Designing a nanobody against a Halanaerobium universal stress protein

The site on this universal stress protein from Halanaerobium posed a problem of mixed chemistry. Its helices carried many acidic side chains, including Glu69, Asp109, Glu112 and Glu113, while Leu99, Tyr100, Val106 and Tyr110 offered nonpolar surface close by. A binder had to cover that surface without stranding the charges around it. All structures here, and all gains, losses and ties, were computed rather than measured.

Target sequence: MNKILVAVDGSDSSKRAAEKAAELALSLDSEVTLIHVHTETAKPPTDQFNEVASYLSAETLAEIMDQKEERIRNEKEKIVEEAAVFFDKKGIEINKEVLYGDPADVVCDYAEENGFDLIVLADKGQGKVKRFLLGSISDKVVRHANISVLIVK

Starting nanobody: QVQLQESGGGLVQAGGSLRLSCAASGGTISYYTMAWFRQAPGKAREFAAGIALGGSVTDYEDSVKGRFTISRDNAKNTMYLQMNSLKPEDTAVYYCAATRFYSRKGRRDPEGYDYWGKGTQVTVSS

A model of the two together, with the target as the first chain:
Amino acid sequence: MNKILVAVDGSDSSKRAAEKAAELALSLDSEVTLIHVHTETAKPPTDQFNEVASYLSAETLAEIMDQKEERIRNEKEKIVEEAAVFFDKKGIEINKEVLYGDPADVVCDYAEENGFDLIVLADKGQGKVKRFLLGSISDKVVRHANISVLIVK
Amino acid sequence: QVQLQESGGGLVQAGGSLRLSCAASGGTISYYTMAWFRQAPGKAREFAAGIALGGSVTDYEDSVKGRFTISRDNAKNTMYLQMNSLKPEDTAVYYCAATRFYSRKGRRDPEGYDYWGKGTQVTVSS
């Protein structure tokens, strides 16, 4: 294993997946990228906000939307930074990415296109009820990835 | 929201070279997949070259491959298209485009891009 892609969503299970990946990367001397996939863009304002926005110039509205988008990206970067701690503690230098799109598709496409040998993710994201079922994203990645996938429980 | 502005177009003799620039503001280009499209008179807007988020994955339309080189400079927040060995068939308005979405499919499709520049004219005389 030369290149490991670790997908995280901020859940406790994804943090356990990142911690396991750090153990592997240290033992295998692997290059690691941490990735979080965000499914949302900056949303249009609510109906009440839309009414106020009709009084604003296009330039002012664009500035407001830019600031909102930056805040959202900063929050998602925090997810990746929190998982990065497991690698920092072991002295492992990593790459970090926040990407947009359908999480399963992005994980599979990014891993293949950038030459990754292993995808690491948790069996469930925010859910924790059905012990013998994969989460929807994990299930799709296992089914569709053309490289090795490690599910961490 | 990212805003894109092209520059560097102009008139050039066949066999010549031009470098187009796409300066971005209101967003950081390293967060985007970006591309150059071109539109010849009376034709649909067509893909010329693209560079995926991260900067290492590039793609070129067959007719420009080997002559055009796409690149980006994150410090200047600018994407470039180096166009060498220009032909009259390269005459078009060139547009830069960006999307934050990561997808292998649709990178050559104009509908896969959310943000567009106003375009810059490239004219190659015979």

Numbering runs sequentially along each chain, not by an antibody scheme. Swaps always refer to the binder, and the target's residues are marked as such. Each round was built on the running best and compared with it.

Round 1 tried Phe101Gln + Tyr102His in CDR3. Phe101 lay against target Tyr100 and Gly101. Tyr102 covered target Leu99, Val106, Asp109 and Tyr110, hydrogen-bonded to target Glu113 and Asn114, and paired backbones with target Tyr100. Predicted affinity decreased sharply, and no reliable pose emerged. Two smaller, more polar side chains probably covered the nonpolar patch poorly.

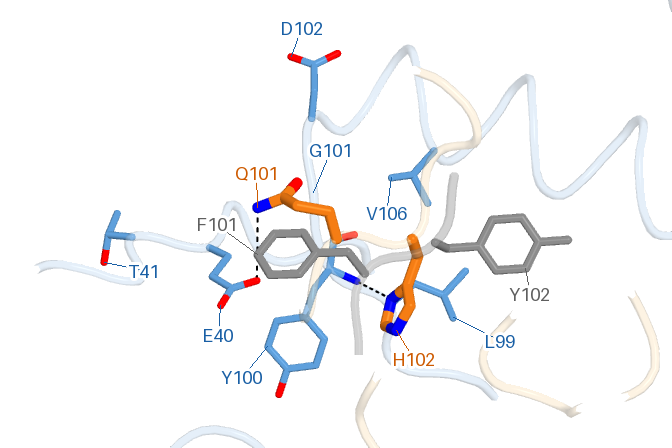
Phe101Gln + Tyr102His near target Leu99, Tyr100 and Val106, with old side chains gray, new ones orange and target residues blue. Throughout, dashed lines are the polar contacts of just the one model drawn; the text goes by what most predictions agree on, which may be fewer bonds.

Round 2 made Ser56Tyr + Val57Ile in CDR2, where Ser56 grazed target Asn114 and Val57 rested on target Glu113. Predicted binding was much weaker. Ile57 kept valine's contact and Tyr56 found no lasting partner, so the contacts did not explain the loss.

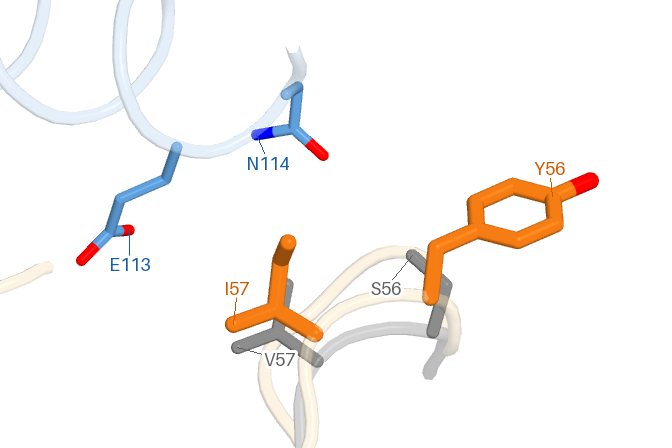
Ser56Tyr + Val57Ile beside target Glu113 and Asn114.

Round 3 replaced two CDR3 arginines with Arg100Gly + Arg104Gln. Arg100 touched target Tyr100 and formed a salt bridge with target Glu69; Arg104 bridged to target Glu112 and contacted target Asp109 and Glu113. Predicted affinity decreased steeply, leaving the pose uncertain. Removing two positive charges from so acidic a site was a plausible cause.

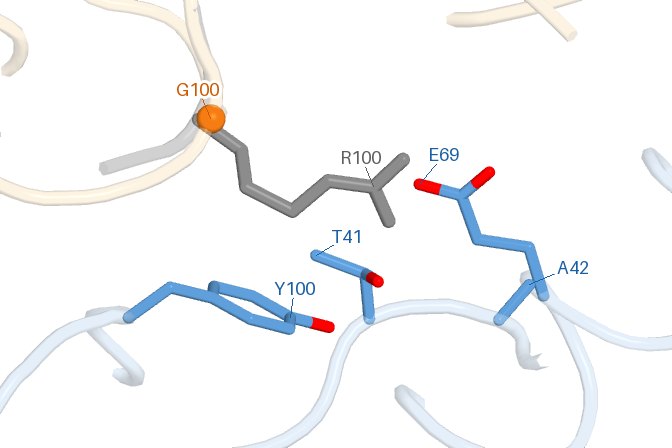
Arg100Gly laid onto the earlier pose, near target Glu69 and Tyr100.

Round 4 paired Phe101Leu + Arg107Tyr, altering the ring against target Tyr100 and Gly101 and the CDR3 salt bridge to target Glu113. The variant had far weaker predicted binding and no dependable pose. Tyrosine could not replace the ion pair, which may have mattered.

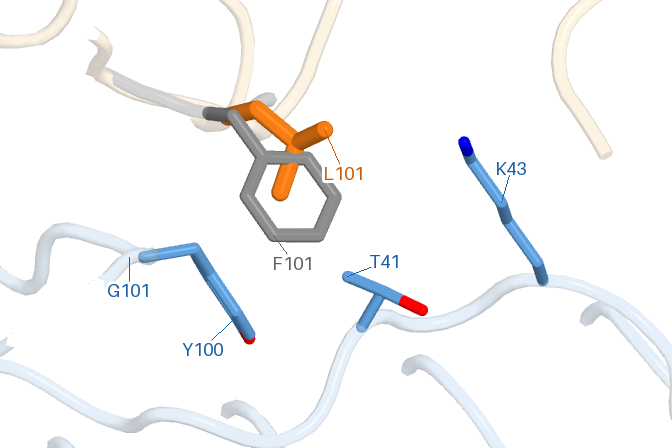
Phe101Leu near target Thr41, Tyr100 and Gly101.

Round 5 tested Tyr31Gln + Arg107Lys. In CDR1, Tyr31 leaned on target Arg73 and hydrogen-bonded to target Glu77, while Arg107 paired with target Glu113. A large decrease in predicted affinity followed, again without a trustworthy pose. Lysine preserved the charge, so arginine's reach and geometry, or the packing at position 31, may have counted.

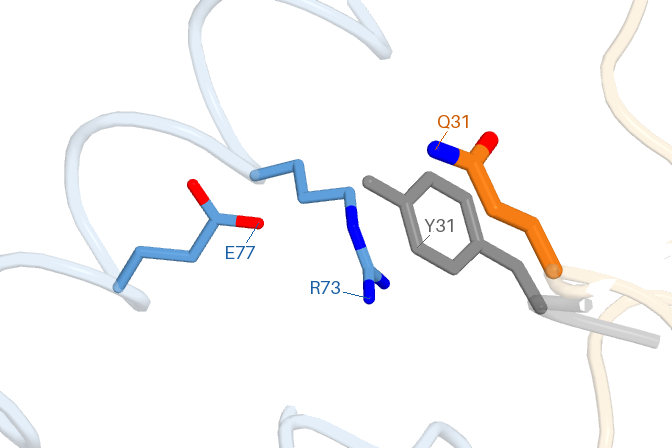
Tyr31Gln beside target Arg73 and Glu77.

Round 6 combined Tyr31Arg + Phe101Leu, replacing the rings against target Arg73 and target Tyr100. Predicted binding was stronger, and this became the running best. Leu101 touched target Glu40 and Tyr100, while binder Tyr102 lost contact with target Leu99. Arg31 still lay against target Arg73 despite their like charges. Leucine may have fitted the target's loop better, though neither swap was isolated. Its presence here also made Arg107Tyr the likelier culprit in round 4.

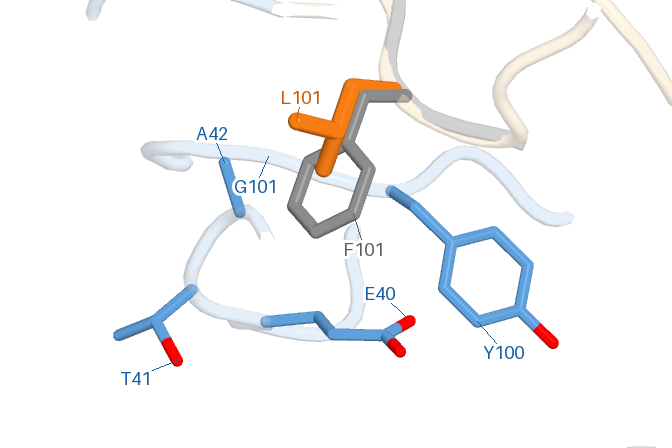
Phe101Leu among target Glu40, Thr41, Ala42 and Tyr100.

Round 7 introduced Val57Ile + Tyr102His. Val57 sat on target Glu113, and Tyr102 on target Val106, Asp109 and Tyr110. Predicted affinity decreased greatly, and the model could not place the binder confidently. Histidine's small polar ring probably suited the patch badly, but Ile57 had also accompanied an earlier loss.

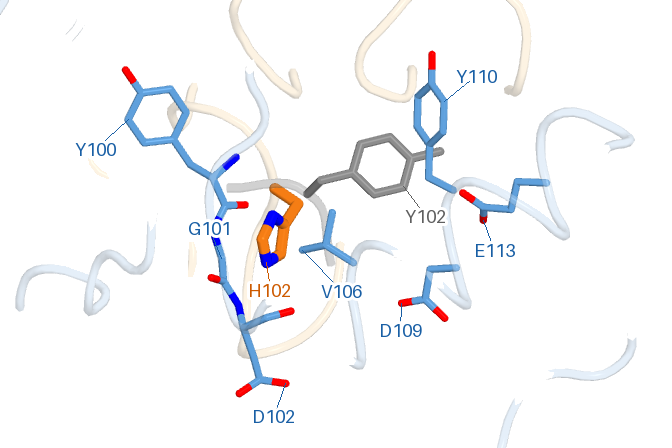
Tyr102His laid onto the earlier pose, near target Val106, Asp109 and Tyr110.

Round 8 brought Arg100Asn + Leu101Ile. Arg100 now bridged target Glu40 and Glu69, and Leu101 touched target Glu40 and Tyr100. Much weaker binding was predicted, with no settled pose. The lost charge, or isoleucine's branching next to the backbone, could have upset the loop.

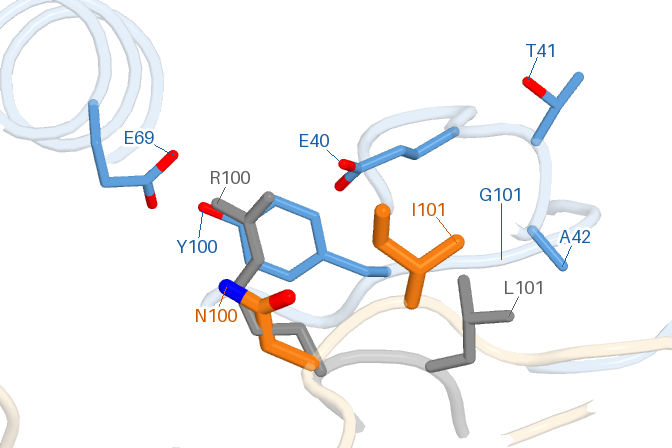
Arg100Asn + Leu101Ile laid onto the earlier pose, near target Glu40, Glu69 and Tyr100.

Round 9 tried Val57Asp + Leu101Ile, changing the residues against target Glu113 and against target Glu40 and Tyr100. Predicted affinity showed a large decrease. Ile101 kept its neighbors and added target Gly101, but Asp57 put a negative charge beside target Glu113. Repulsion may explain why binder Leu53 left target Leu99 and binder Tyr102 lost its bond to target Asn114.

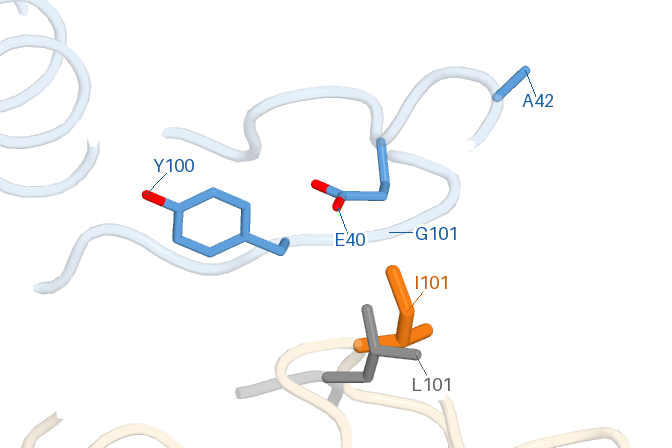
Leu101Ile near target Glu40, Tyr100 and Gly101.

Round 10 made Leu53Tyr + Asp114Gly. Leu53 in CDR2 touched target Leu99, and Asp114 in CDR3 touched target Lys43. Predicted affinity increased, and both swaps entered the running best. Tyr53 lay across target Glu97 and Leu99 and hydrogen-bonded to the glutamate, while Gly114 made no steady contact. Binder Gln1 gained a bond to target Glu69, and binder Leu101 reached target Thr41. Tyrosine plausibly suited a strand with polar and nonpolar neighbors, though shedding a negative charge may also have helped.

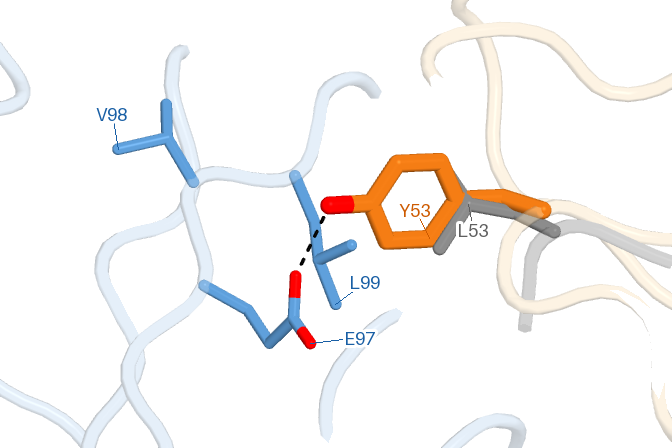
Leu53Tyr against target Glu97, Val98 and Leu99.

Round 11 tested Tyr53Ala + Gly114Asp. Tyr53 contacted target Glu97 and Leu99, whereas Gly114 had no regular partner. Predicted binding became far weaker and the pose unreliable. Earlier designs had docked with Asp114, so suspicion fell on alanine, probably too short to cover the strand.

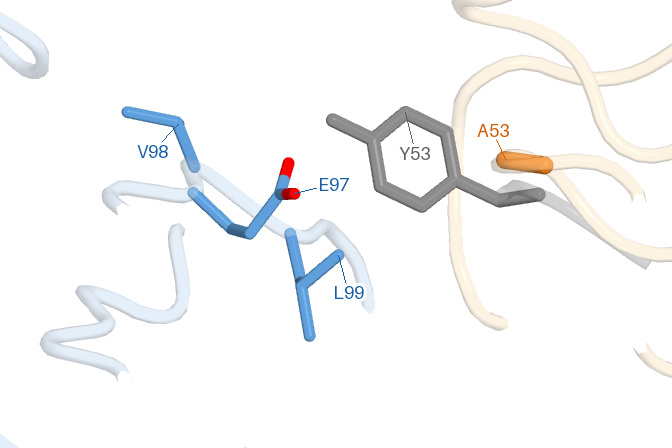
Tyr53Ala laid onto the earlier pose, beside target Glu97 and Leu99.

Round 12 combined Arg100Thr + Tyr102Trp. Arg100 bridged to target Glu40 and touched target Glu69 and Tyr100; Tyr102 covered the nonpolar patch and bonded to target Glu113 and Asn114. Predicted affinity was essentially unchanged, and the running best stayed. Thr100 only brushed target Tyr100. Trp102 lost the side-chain hydrogen bonds but kept the backbone pairing and added target Leu99. Binder Tyr53 traded target Glu97 for the backbone of target Tyr100, and binder Gly54 bonded to target Tyr110. The larger ring and these new bonds may have offset the losses.

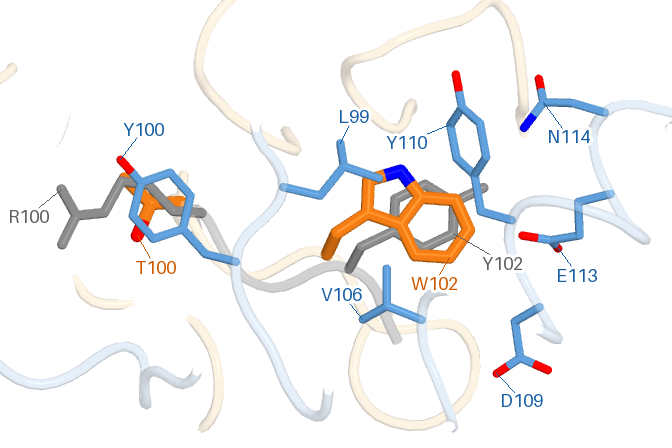
Arg100Thr + Tyr102Trp near target Leu99, Tyr100, Val106 and Tyr110.

Round 13 introduced Ser56Ala + Gly114Leu. Ser56 skimmed target Asn114, and Gly114 had no steady partner. Predicted binding held about level, so neither swap was kept. Binder Gln1 lost its bond to target Glu69, and neither new side chain engaged the target, suggesting that both positions were peripheral.

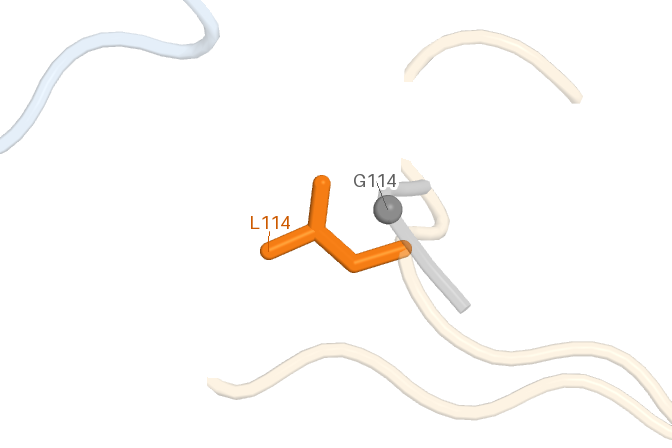
Gly114Leu, with no target residue close enough to draw.

Round 14 paired Leu101Phe + Tyr102Phe. Leu101 nestled against target Glu40, Thr41, Ala42 and Tyr100, while Tyr102 bonded to target Glu113 and Asn114. Predicted affinity decreased heavily. Phe101 missed target Thr41 and Ala42, and binder Arg100 lost its bridge to target Glu40. Phe102 still covered the patch but lacked the hydroxyl. Poorer loop packing and lost polar bonds probably added up.

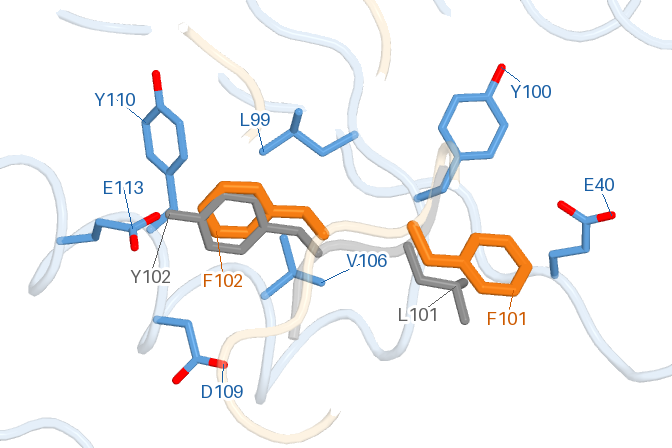
Leu101Phe + Tyr102Phe near target Glu40, Tyr100, Tyr110 and Glu113.

Round 15 tried Tyr32Met + Tyr102Arg. Tyr32 in CDR1 had no steady target contact, and Tyr102 lay on target Val106, Asp109 and Tyr110. Far weaker predicted binding resulted, with no credible pose. Despite the nearby acids, arginine was probably a poor substitute for a ring, though Met32 might have disturbed the nanobody itself.

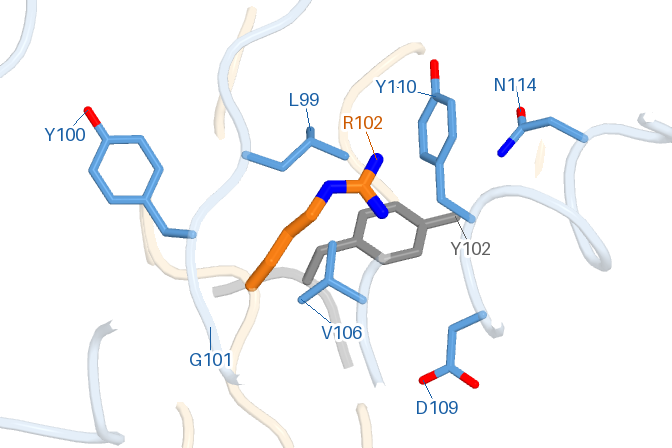
Tyr102Arg laid onto the earlier pose, near target Val106, Asp109 and Tyr110.

Round 16 made Ser56Arg + Tyr102Phe. Ser56 lightly touched target Asn114, and Tyr102 bonded to that residue and target Glu113. Predicted binding was weaker. Arg56 hydrogen-bonded to target Asn114 and the backbone of target Glu113, while Phe102 kept its packing without the hydroxyl's bonds. Binder Arg100 also slipped off target Glu69. The new bonds apparently did not repay the losses.

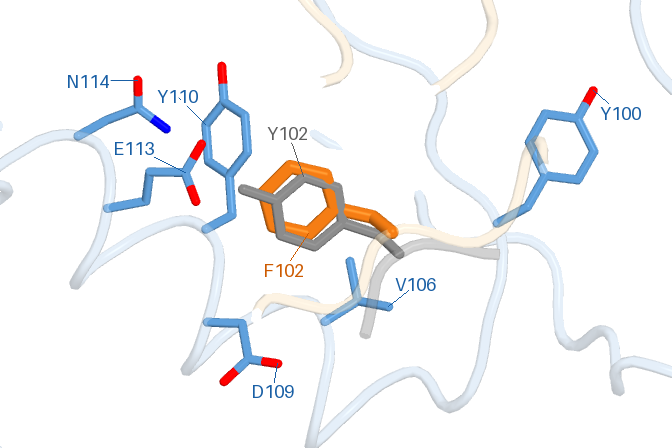
Tyr102Phe among target Val106, Tyr110, Glu113 and Asn114.

The overall best came from round 10 and carried Tyr31Arg + Leu53Tyr + Phe101Leu + Asp114Gly. Its modelled interface was confident, and its predicted binding was much stronger than the start's.

Final nanobody: QVQLQESGGGLVQAGGSLRLSCAASGGTISRYTMAWFRQAPGKAREFAAGIAYGGSVTDYEDSVKGRFTISRDNAKNTMYLQMNSLKPEDTAVYYCAATRLYSRKGRRDPEGYGYWGKGTQVTVSS

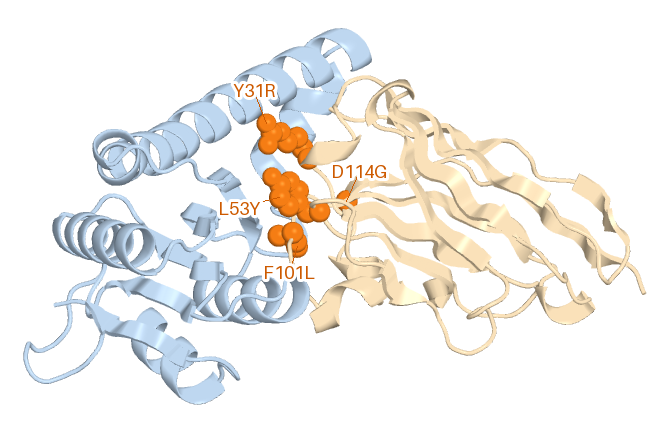
The whole final complex, with the target pale blue, the binder pale orange and side chains that differ from the start as orange spheres.

The predictions favored an interface centered on CDR3. Binder position 102 suited a large aromatic with a hydrogen-bond donor, tyrosine or possibly tryptophan, over target Val106 and Tyr110, with its backbone paired to target Tyr100. Leucine at binder 101 fitted the target's Glu40 to Ala42 loop, and tyrosine at binder 53 spanned target Glu97 and Leu99. Binder arginines at 104 and 107 answered target Glu112 and Glu113, while binder Arg100 was replaced without loss only alongside Trp102.

The predictions disfavored designs with histidine, arginine or phenylalanine at binder 102, isoleucine at 57 or 101, alanine at 53, or an acid facing target Glu113. Because every swap was tested with another, these were leanings rather than isolated effects.